# A minibinder on the helices of a DUF4325 protein

Let's begin with the surface our binder covers. It belongs to a DUF4325 domain-containing protein from Lachnospiraceae, and it is almost entirely helical. Phenylalanines, isoleucines and valines are spread across it, with charged and polar side chains among them, and much of it lies toward the C-terminus.

Here is the target: MTIKLKSFVNDAASKTNGLKLKIKLDAALYKKENISVDFEGINKYAFPFFNHSFVLLATPYGFQEIEQIEFLNISEDGMVIYKESMENAKFISELDEKQKRDVERIVNSIFDEK

And here is the starting design, a three-helix minibinder of 79 residues: MSFLFLERREVIREVFKDFRELLREFFENGESEEEFRDIVETFRDIREYFSESSDPSLYRLFRNYFREFLELIQEEDYQ

Structure prediction before any mutation:
């Protein structure tokens, strides 16, 4: 089945739009259909979109299944952001609680303004 | 890899890959305070480099990556 993004979102850049796609993907994955997502007409891409769609589904369905989803008409920018969001999620999924706290400390220290 | 040679997409890809690799090394090497400091200072320098860039979209992408990174870490116990 092909899910055309432009029919229900105007960009691939927000958490809200990511969650809208997540709902449609979840329904299609539950039916075990071959899925294509069509990005025609989508010109803005950002991490919140992918982190609140494909990444959120990787927990219940697994990264291997989510990575089988085909993309149509996605730009190189969109593909880079998607791939980085998934690699990020895979990395985080391998961490124990102590390691997660260490990463929190590191990231907060990178942006510490005081 | 030097940031001077790469297109914007490639800079972002390499910077974030390097962050994950440095974290893996930090964990493998026993989480020393020296490595903690080295990672922080490295990415503070990269942050400053992007904040001084004439292209504000690069700094926004850098900042958004780390903000989303924290959100994923903090959501490990779903409701």
């Amino acid at each position: 089945m092909t899910i055309k993004l432009k029919s229900f979102v105007n960009d691939a850049a927000s958490k809200t739009n990511g969650l809208k796609l997540k709902i449609k993907l979840d329904a299609a994955l539950y039916k075990k259909e071959n899925i294509s997502v069509d990005f025609e007409g989508i010109n803005k891409y950002a991490f919140p979109f992918f982190n609140h769609s494909f990444v959120l589904l990787a927990t219940p369905y697994g990264f291997q299944e989510i990575e089988q989803i085909e993309f149509l008409n996605i730009s190189e920018d969109g593909m880079v952001i998607y791939k980085e969001s998934m690699e990020n999620a895979k990395f985080i999924s391998e961490l124990d609680e102590k390691q997660k706290r260490d990463v929190e400390r590191i990231v907060n220290s990178i942006f510490d303004e005081k | 890899m030097s940031f001077l040679f790469l297109e914007r997409r490639e800079v972002i890809r390499e910077v974030f890959k390097d962050f994950r690799e440095l974290l893996r090394e930090f964990f493998e090497n026993g989480e020393s305070e020296e490595e903690f400091r080295d990672i922080v200072e490295t990415f503070r320098d990269i942050r400053e480099y992007f904040s001084e860039s004439s292209d504000p979209s690069l700094y926004r992408l850098f900042r958004n990556y780390f903000r989303e990174f924290l959100e994923l870490i903090q959501e490990e116990d779903y409701q």

Every structure and binding outcome we discuss is a computed prediction, with no affinity measurement behind it. Each mutant carries one substitution and is compared with the parent sequence, meaning the best design up to that point.

## Helices 1 and 2 along the target's C-terminal region

We start with Lys17Ala, which ranks about level with the parent sequence. Lys17, in the binder's first helix, only grazes the target's Glu84, and alanine does the same. The opposite charges might look like a useful pair, but the lysine seems to contribute little. We keep the parent sequence.

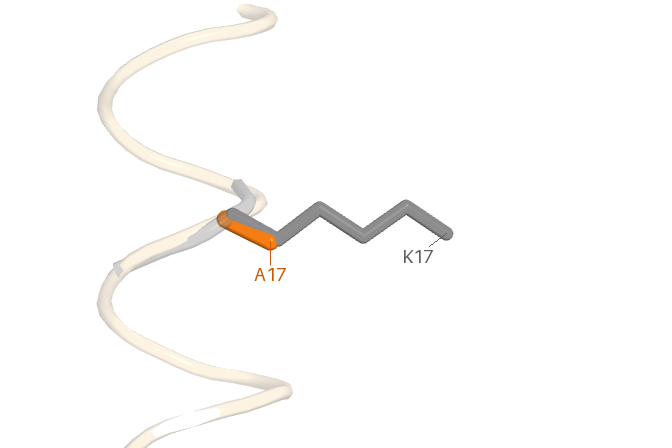
Lys17Ala, with the old side chain gray and the new one orange; target residues are blue in these close-ups, though none is near enough to appear here. Dashes in these pictures mark polar contacts in a single prediction; a bond that most other predictions lack is treated as absent in the text.

Arg44Met, in helix 2, also leaves predicted binding essentially unchanged. The arginine donates a hydrogen bond to the backbone of target Ser109 and leans on Ile110. Methionine gives up the bond but retains the nonpolar contact, suggesting that the bond is dispensable. With nothing gained, arginine stays.

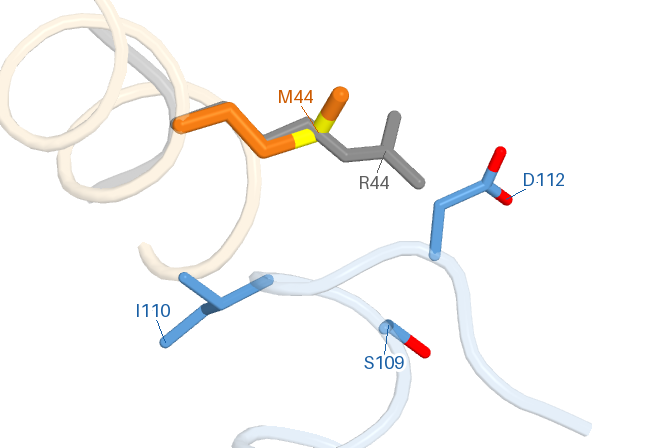
Arg44Met beside target Ser109, Ile110 and Asp112.

Back in helix 1, Phe26Leu is predicted to bind more tightly. Phenylalanine rests against the target's Asp102 and Ile106, whereas leucine just brushes Ile106. So how might less contact help? Elsewhere, binder Arg13 now meets target Glu84, binder Phe19 reaches Ile110, and binder Leu72 reaches Asn88. In exchange, the binder loses Phe16's contact with target Phe47, Arg20's with Glu87, and Tyr65's hydrogen bond to Asn88. Perhaps removing a bulky ring beside a carboxylate lets the helices settle more comfortably. This mutant becomes the parent sequence.

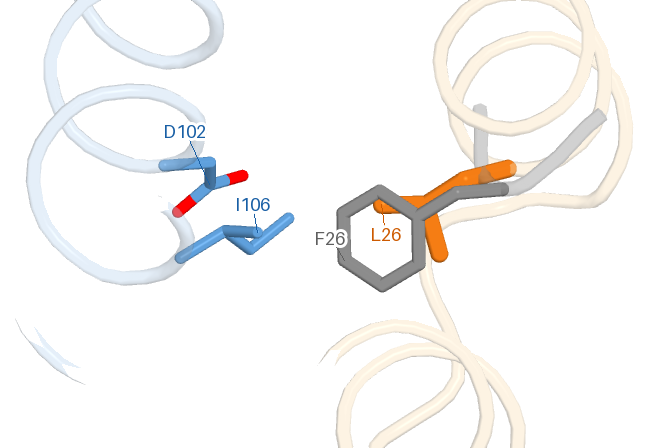
Phe26Leu with target Asp102 and Ile106.

With Arg47Lys, in helix 2, the ranking hardly moves. Both residues hydrogen-bond to the backbone of target Ile110 and lie against Phe111. Either long, positively charged side chain apparently serves at this end of the target helix, and we retain arginine.

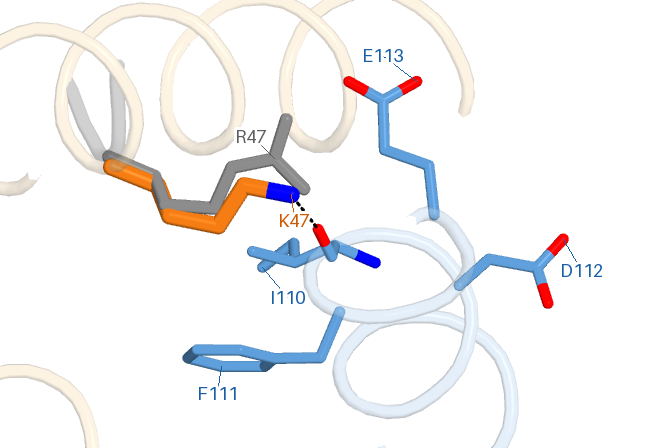
Arg47Lys near target Ile110, Phe111, Asp112 and Glu113.

Glu33Ala makes no appreciable difference to the ranking either. In this parent sequence, the helix 2 glutamate only skims target Arg105, although they form a salt bridge in the starting design. Alanine has no lasting target contact, and binder Arg13 slips off target Glu84. Neither loss appears costly, but the substitution is not carried forward.

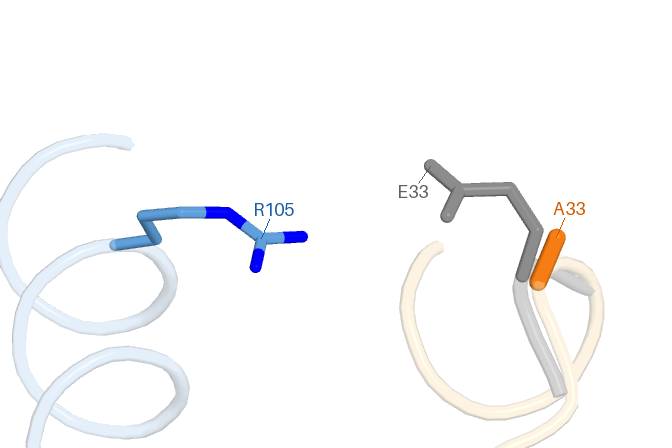
Glu33Ala and the target's Arg105.

Now take Leu23Ala, which is predicted to bind far more weakly. From helix 1, the leucine spans target Phe91 and Val103; alanine reaches only Phe91. Its binder neighbours adjust, with Phe19 picking up target Val103 and releasing Ile110, while binder Leu72 leaves target Asn88. A methyl group probably cannot fill the hydrophobic space that leucine occupies, so Leu23 stays.

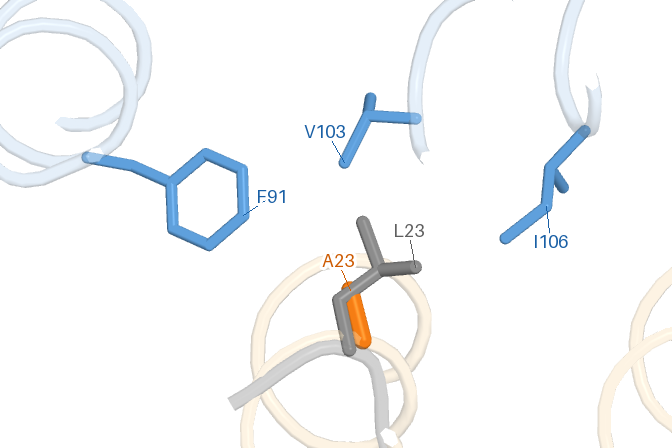
Leu23Ala among target Phe91, Val103 and Ile106.

## Helix 3 and the binder's tail

Moving to helix 3, Phe66Ile ranks far worse. Notice that both side chains touch target Val107 and Phe111. Farther away, binder Glu68 trades contact with target Pro48 for a hydrogen bond to Asn51, and binder Arg67 gains Phe111. These changes don't readily explain so large a drop. Possibly the shorter, branched isoleucine fits less snugly than a flat ring. We keep phenylalanine.

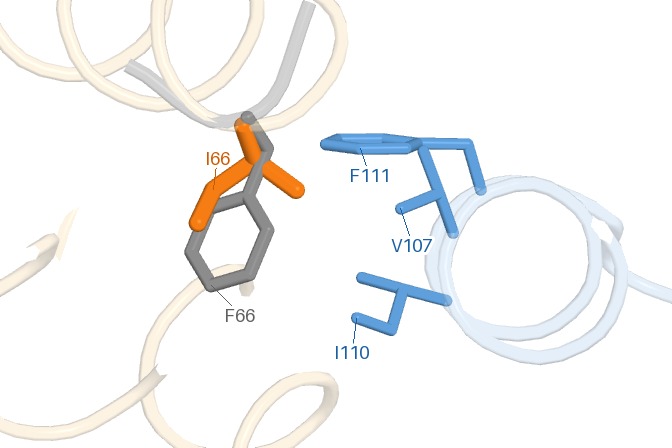
Phe66Ile against target Val107, Ile110 and Phe111.

In the binder's C-terminal tail, Glu76Ala comes out roughly even with the parent sequence. Glutamate makes only glancing contact with target Ile92, Ser93 and Lys100, and alanine still grazes Ile92 and Lys100. The negative charge seems to earn little from that nearby lysine. The parent sequence stands.

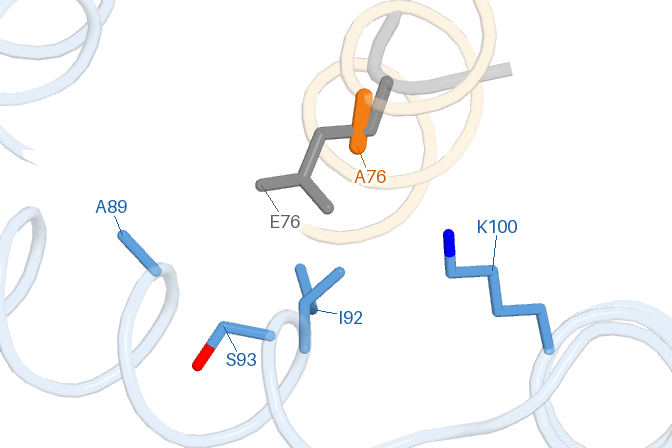
Binder Glu76Ala near target Ala89, Ile92, Ser93 and Lys100.

For Phe66Gln, the prediction is much weaker binding. Glutamine still lies against target Val107 and Phe111, but it brings a polar amide to a greasy surface. Binder Tyr65 regains its hydrogen bond to target Asn88, while binder Glu75 loses one to His52. Since nonpolar isoleucine also fares poorly, polarity cannot be the whole story; the ring's size and shape probably matter. Phe66 remains.

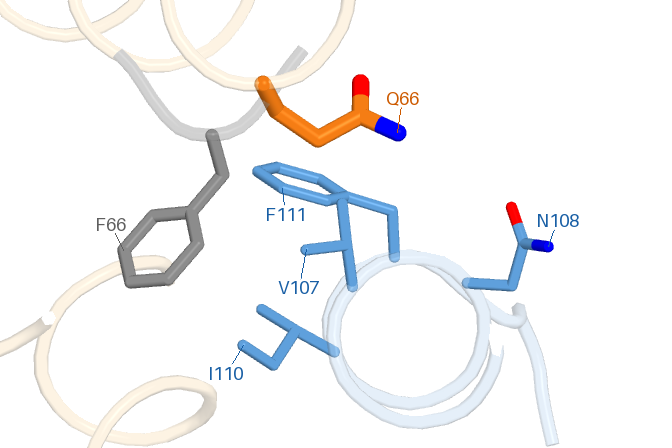
Phe66Gln with target Val107, Asn108, Ile110 and Phe111.

Next comes Tyr78Phe, and it ranks better. The tyrosine, near the tip of the tail, has no stable contact with the target. Phenylalanine nestles among target Val55, Phe63, Ala89 and Ile92, and binder Leu72 gains contact with Val55 too. The residues differ only by a hydroxyl, which is costly to bury without a hydrogen-bond partner. Removing it plausibly lets the ring enter this nonpolar pocket. Our parent sequence now carries both Phe26Leu and Tyr78Phe.

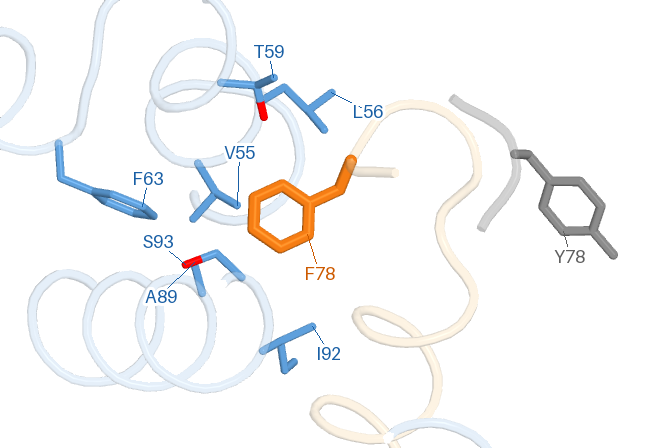
Tyr78Phe, with the old binder overlaid on the new pose, among target residues including Val55, Phe63, Ala89 and Ile92.

Nearby in helix 3, Leu72Phe is predicted to bind far more weakly. Leucine fits among target Asn51, Val55, Asn88, Ala89 and Ile92. The larger ring keeps the nonpolar partners but loses the asparagines. Meanwhile, binder Phe78 leaves target Phe63, Ala89 and Ile92 and picks up Leu56. The two rings appear to compete for the same space, and we stay with leucine.

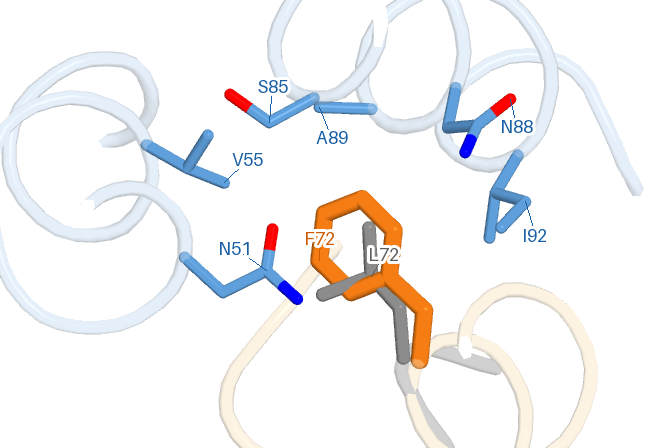
Leu72Phe surrounded by target Asn51, Val55, Ser85, Asn88, Ala89 and Ile92.

## The binder's N-terminal end and the surface around target Asn88

Ser2Asn, in the binder's opening loop, ranks far worse. Neither serine nor asparagine holds any contact with the target, so there is no direct explanation. The differences lie elsewhere: binder Phe19, Leu72 and Glu75 lose target Ile110, Asn88 and His52, respectively, while binder Tyr65 and Gln74 gain hydrogen bonds. The effect may be indirect, and we leave serine in place.

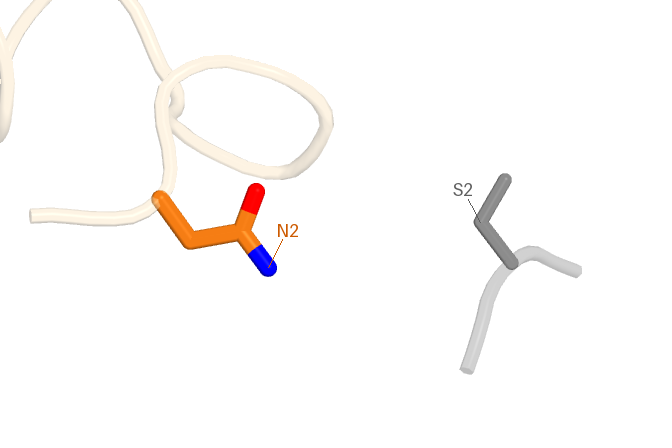
Ser2Asn, with the old binder overlaid on the new pose and no target residue close enough to draw.

With Phe69Lys, predicted binding is much weaker. This helix 3 phenylalanine sits at the heart of the interface, against target Asn88, Phe91, Ile92 and Val103. The mutant cannot be placed reliably on the target, so we cannot say what lysine touches. Putting a charge into such nonpolar surroundings, while removing the ring, is the likely problem. We retain Phe69.

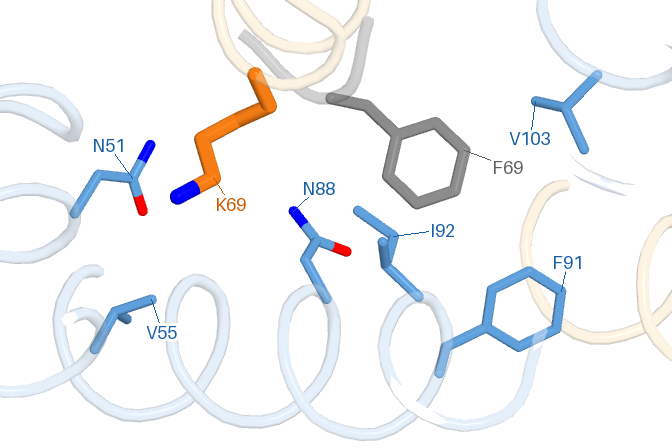
Phe69Lys, with the mutant superimposed on the earlier design's pose, near target Asn51, Val55, Asn88, Phe91, Ile92 and Val103.

One helical turn away, Tyr65Phe also ranks far worse. Tyrosine lies against target Phe47; phenylalanine keeps that contact and adds Asn88. The tyrosine hydrogen-bonds to Asn88 in some designs, but not in this parent sequence, so we cannot simply blame a broken bond. Binder Phe19, Leu72 and Glu75 lose the same partners as in Ser2Asn, hinting at a wider shift. The cause remains uncertain, and tyrosine stays.

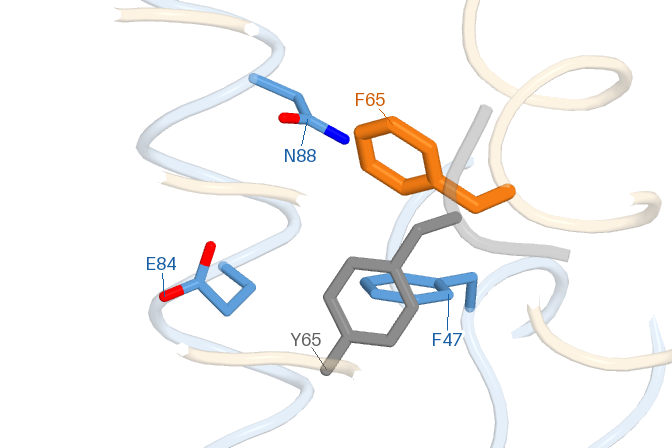
Tyr65Phe beside target Phe47, Glu84 and Asn88.

Arg13Glu reverses a charge in helix 1, and the mutant ranks about the same. Arginine rests against target Glu84, whereas glutamate contacts Val80 instead. There seems to be room at this edge for the side chain to avoid a like charge. We continue with arginine.

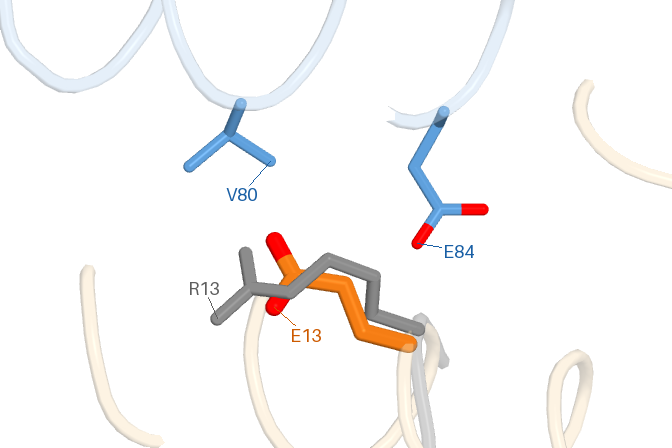
Arg13Glu with target Val80 and Glu84.

## The rims of the interface

Arg47Lys comes up again, now with Phe78 in the parent sequence, and predicted binding is practically unaltered. As before, lysine reproduces arginine's hydrogen bond to the target's Ile110 backbone and its contact with Phe111. The two look interchangeable in both backgrounds, and the parent sequence holds.

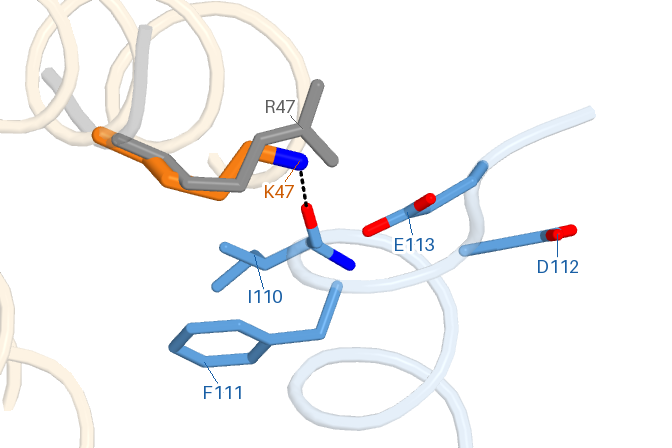
Arg47Lys alongside target Ile110, Phe111, Asp112 and Glu113.

Arg9Ile, early in helix 1, is predicted to bind more weakly. Arginine only brushes the target's Asp77, Val80 and Ile81. Isoleucine settles against Val80 and Ile81, and binder Phe5, Leu6 and Phe16 also gain target contacts. However, binder Phe19 loses target Ile110, and binder Leu72 loses Asn51 and Asn88. A closer fit at this rim may come at the expense of the centre, so we keep Arg9.

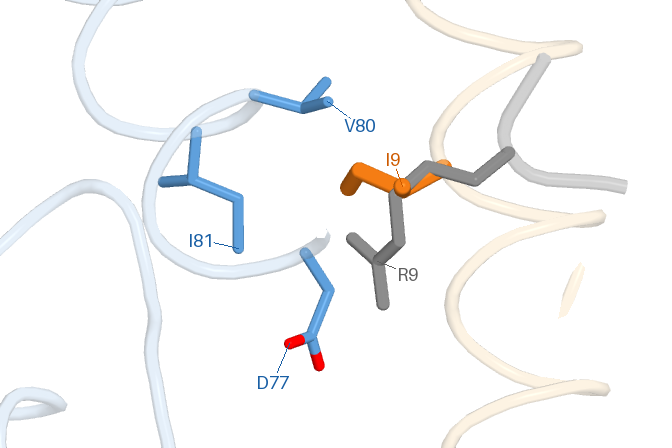
Arg9Ile facing target Asp77, Val80 and Ile81.

## The interface as a whole

The best design, then, combines Phe26Leu and Tyr78Phe. It ranks far better than the starting design, and its interface is modelled with confidence.

Here is its sequence: MSFLFLERREVIREVFKDFRELLRELFENGESEEEFRDIVETFRDIREYFSESSDPSLYRLFRNYFREFLELIQEEDFQ

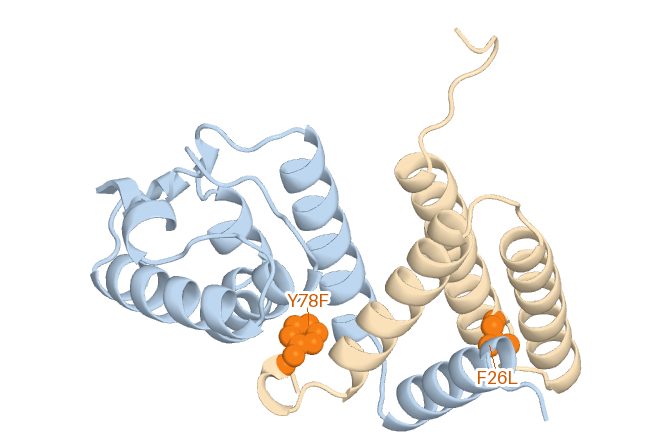
The whole final complex, with the target pale blue, the binder pale orange, and the substituted side chains Leu26 and Phe78 as orange spheres.

So what does this target want from a binder? The predictions favor hydrophobic side chains of closely matched size. On the binder, that means leucine at 23 to span target Phe91 and Val103, phenylalanine at 66 against Val107 and Phe111, and phenylalanine at 69 among Phe91, Ile92 and Val103. Around target Val55, Ala89 and Ile92, they favor the binder's Leu72 and Phe78 side by side. They also prefer leucine to phenylalanine at binder position 26, and tyrosine to phenylalanine at 65, so a hydroxyl has to be judged site by site.

The charged binder positions 13, 17, 33, 44, 47 and 76 tolerate the substitutions tried, without predicted gain. What the predictions disfavor is shrinking the hydrophobic anchors, making them polar or charged, crowding Phe78 with a second ring, or, for unclear reasons, placing asparagine at position 2. And extra contact at the rim, as with isoleucine at 9, is best avoided when it comes with looser packing in the core.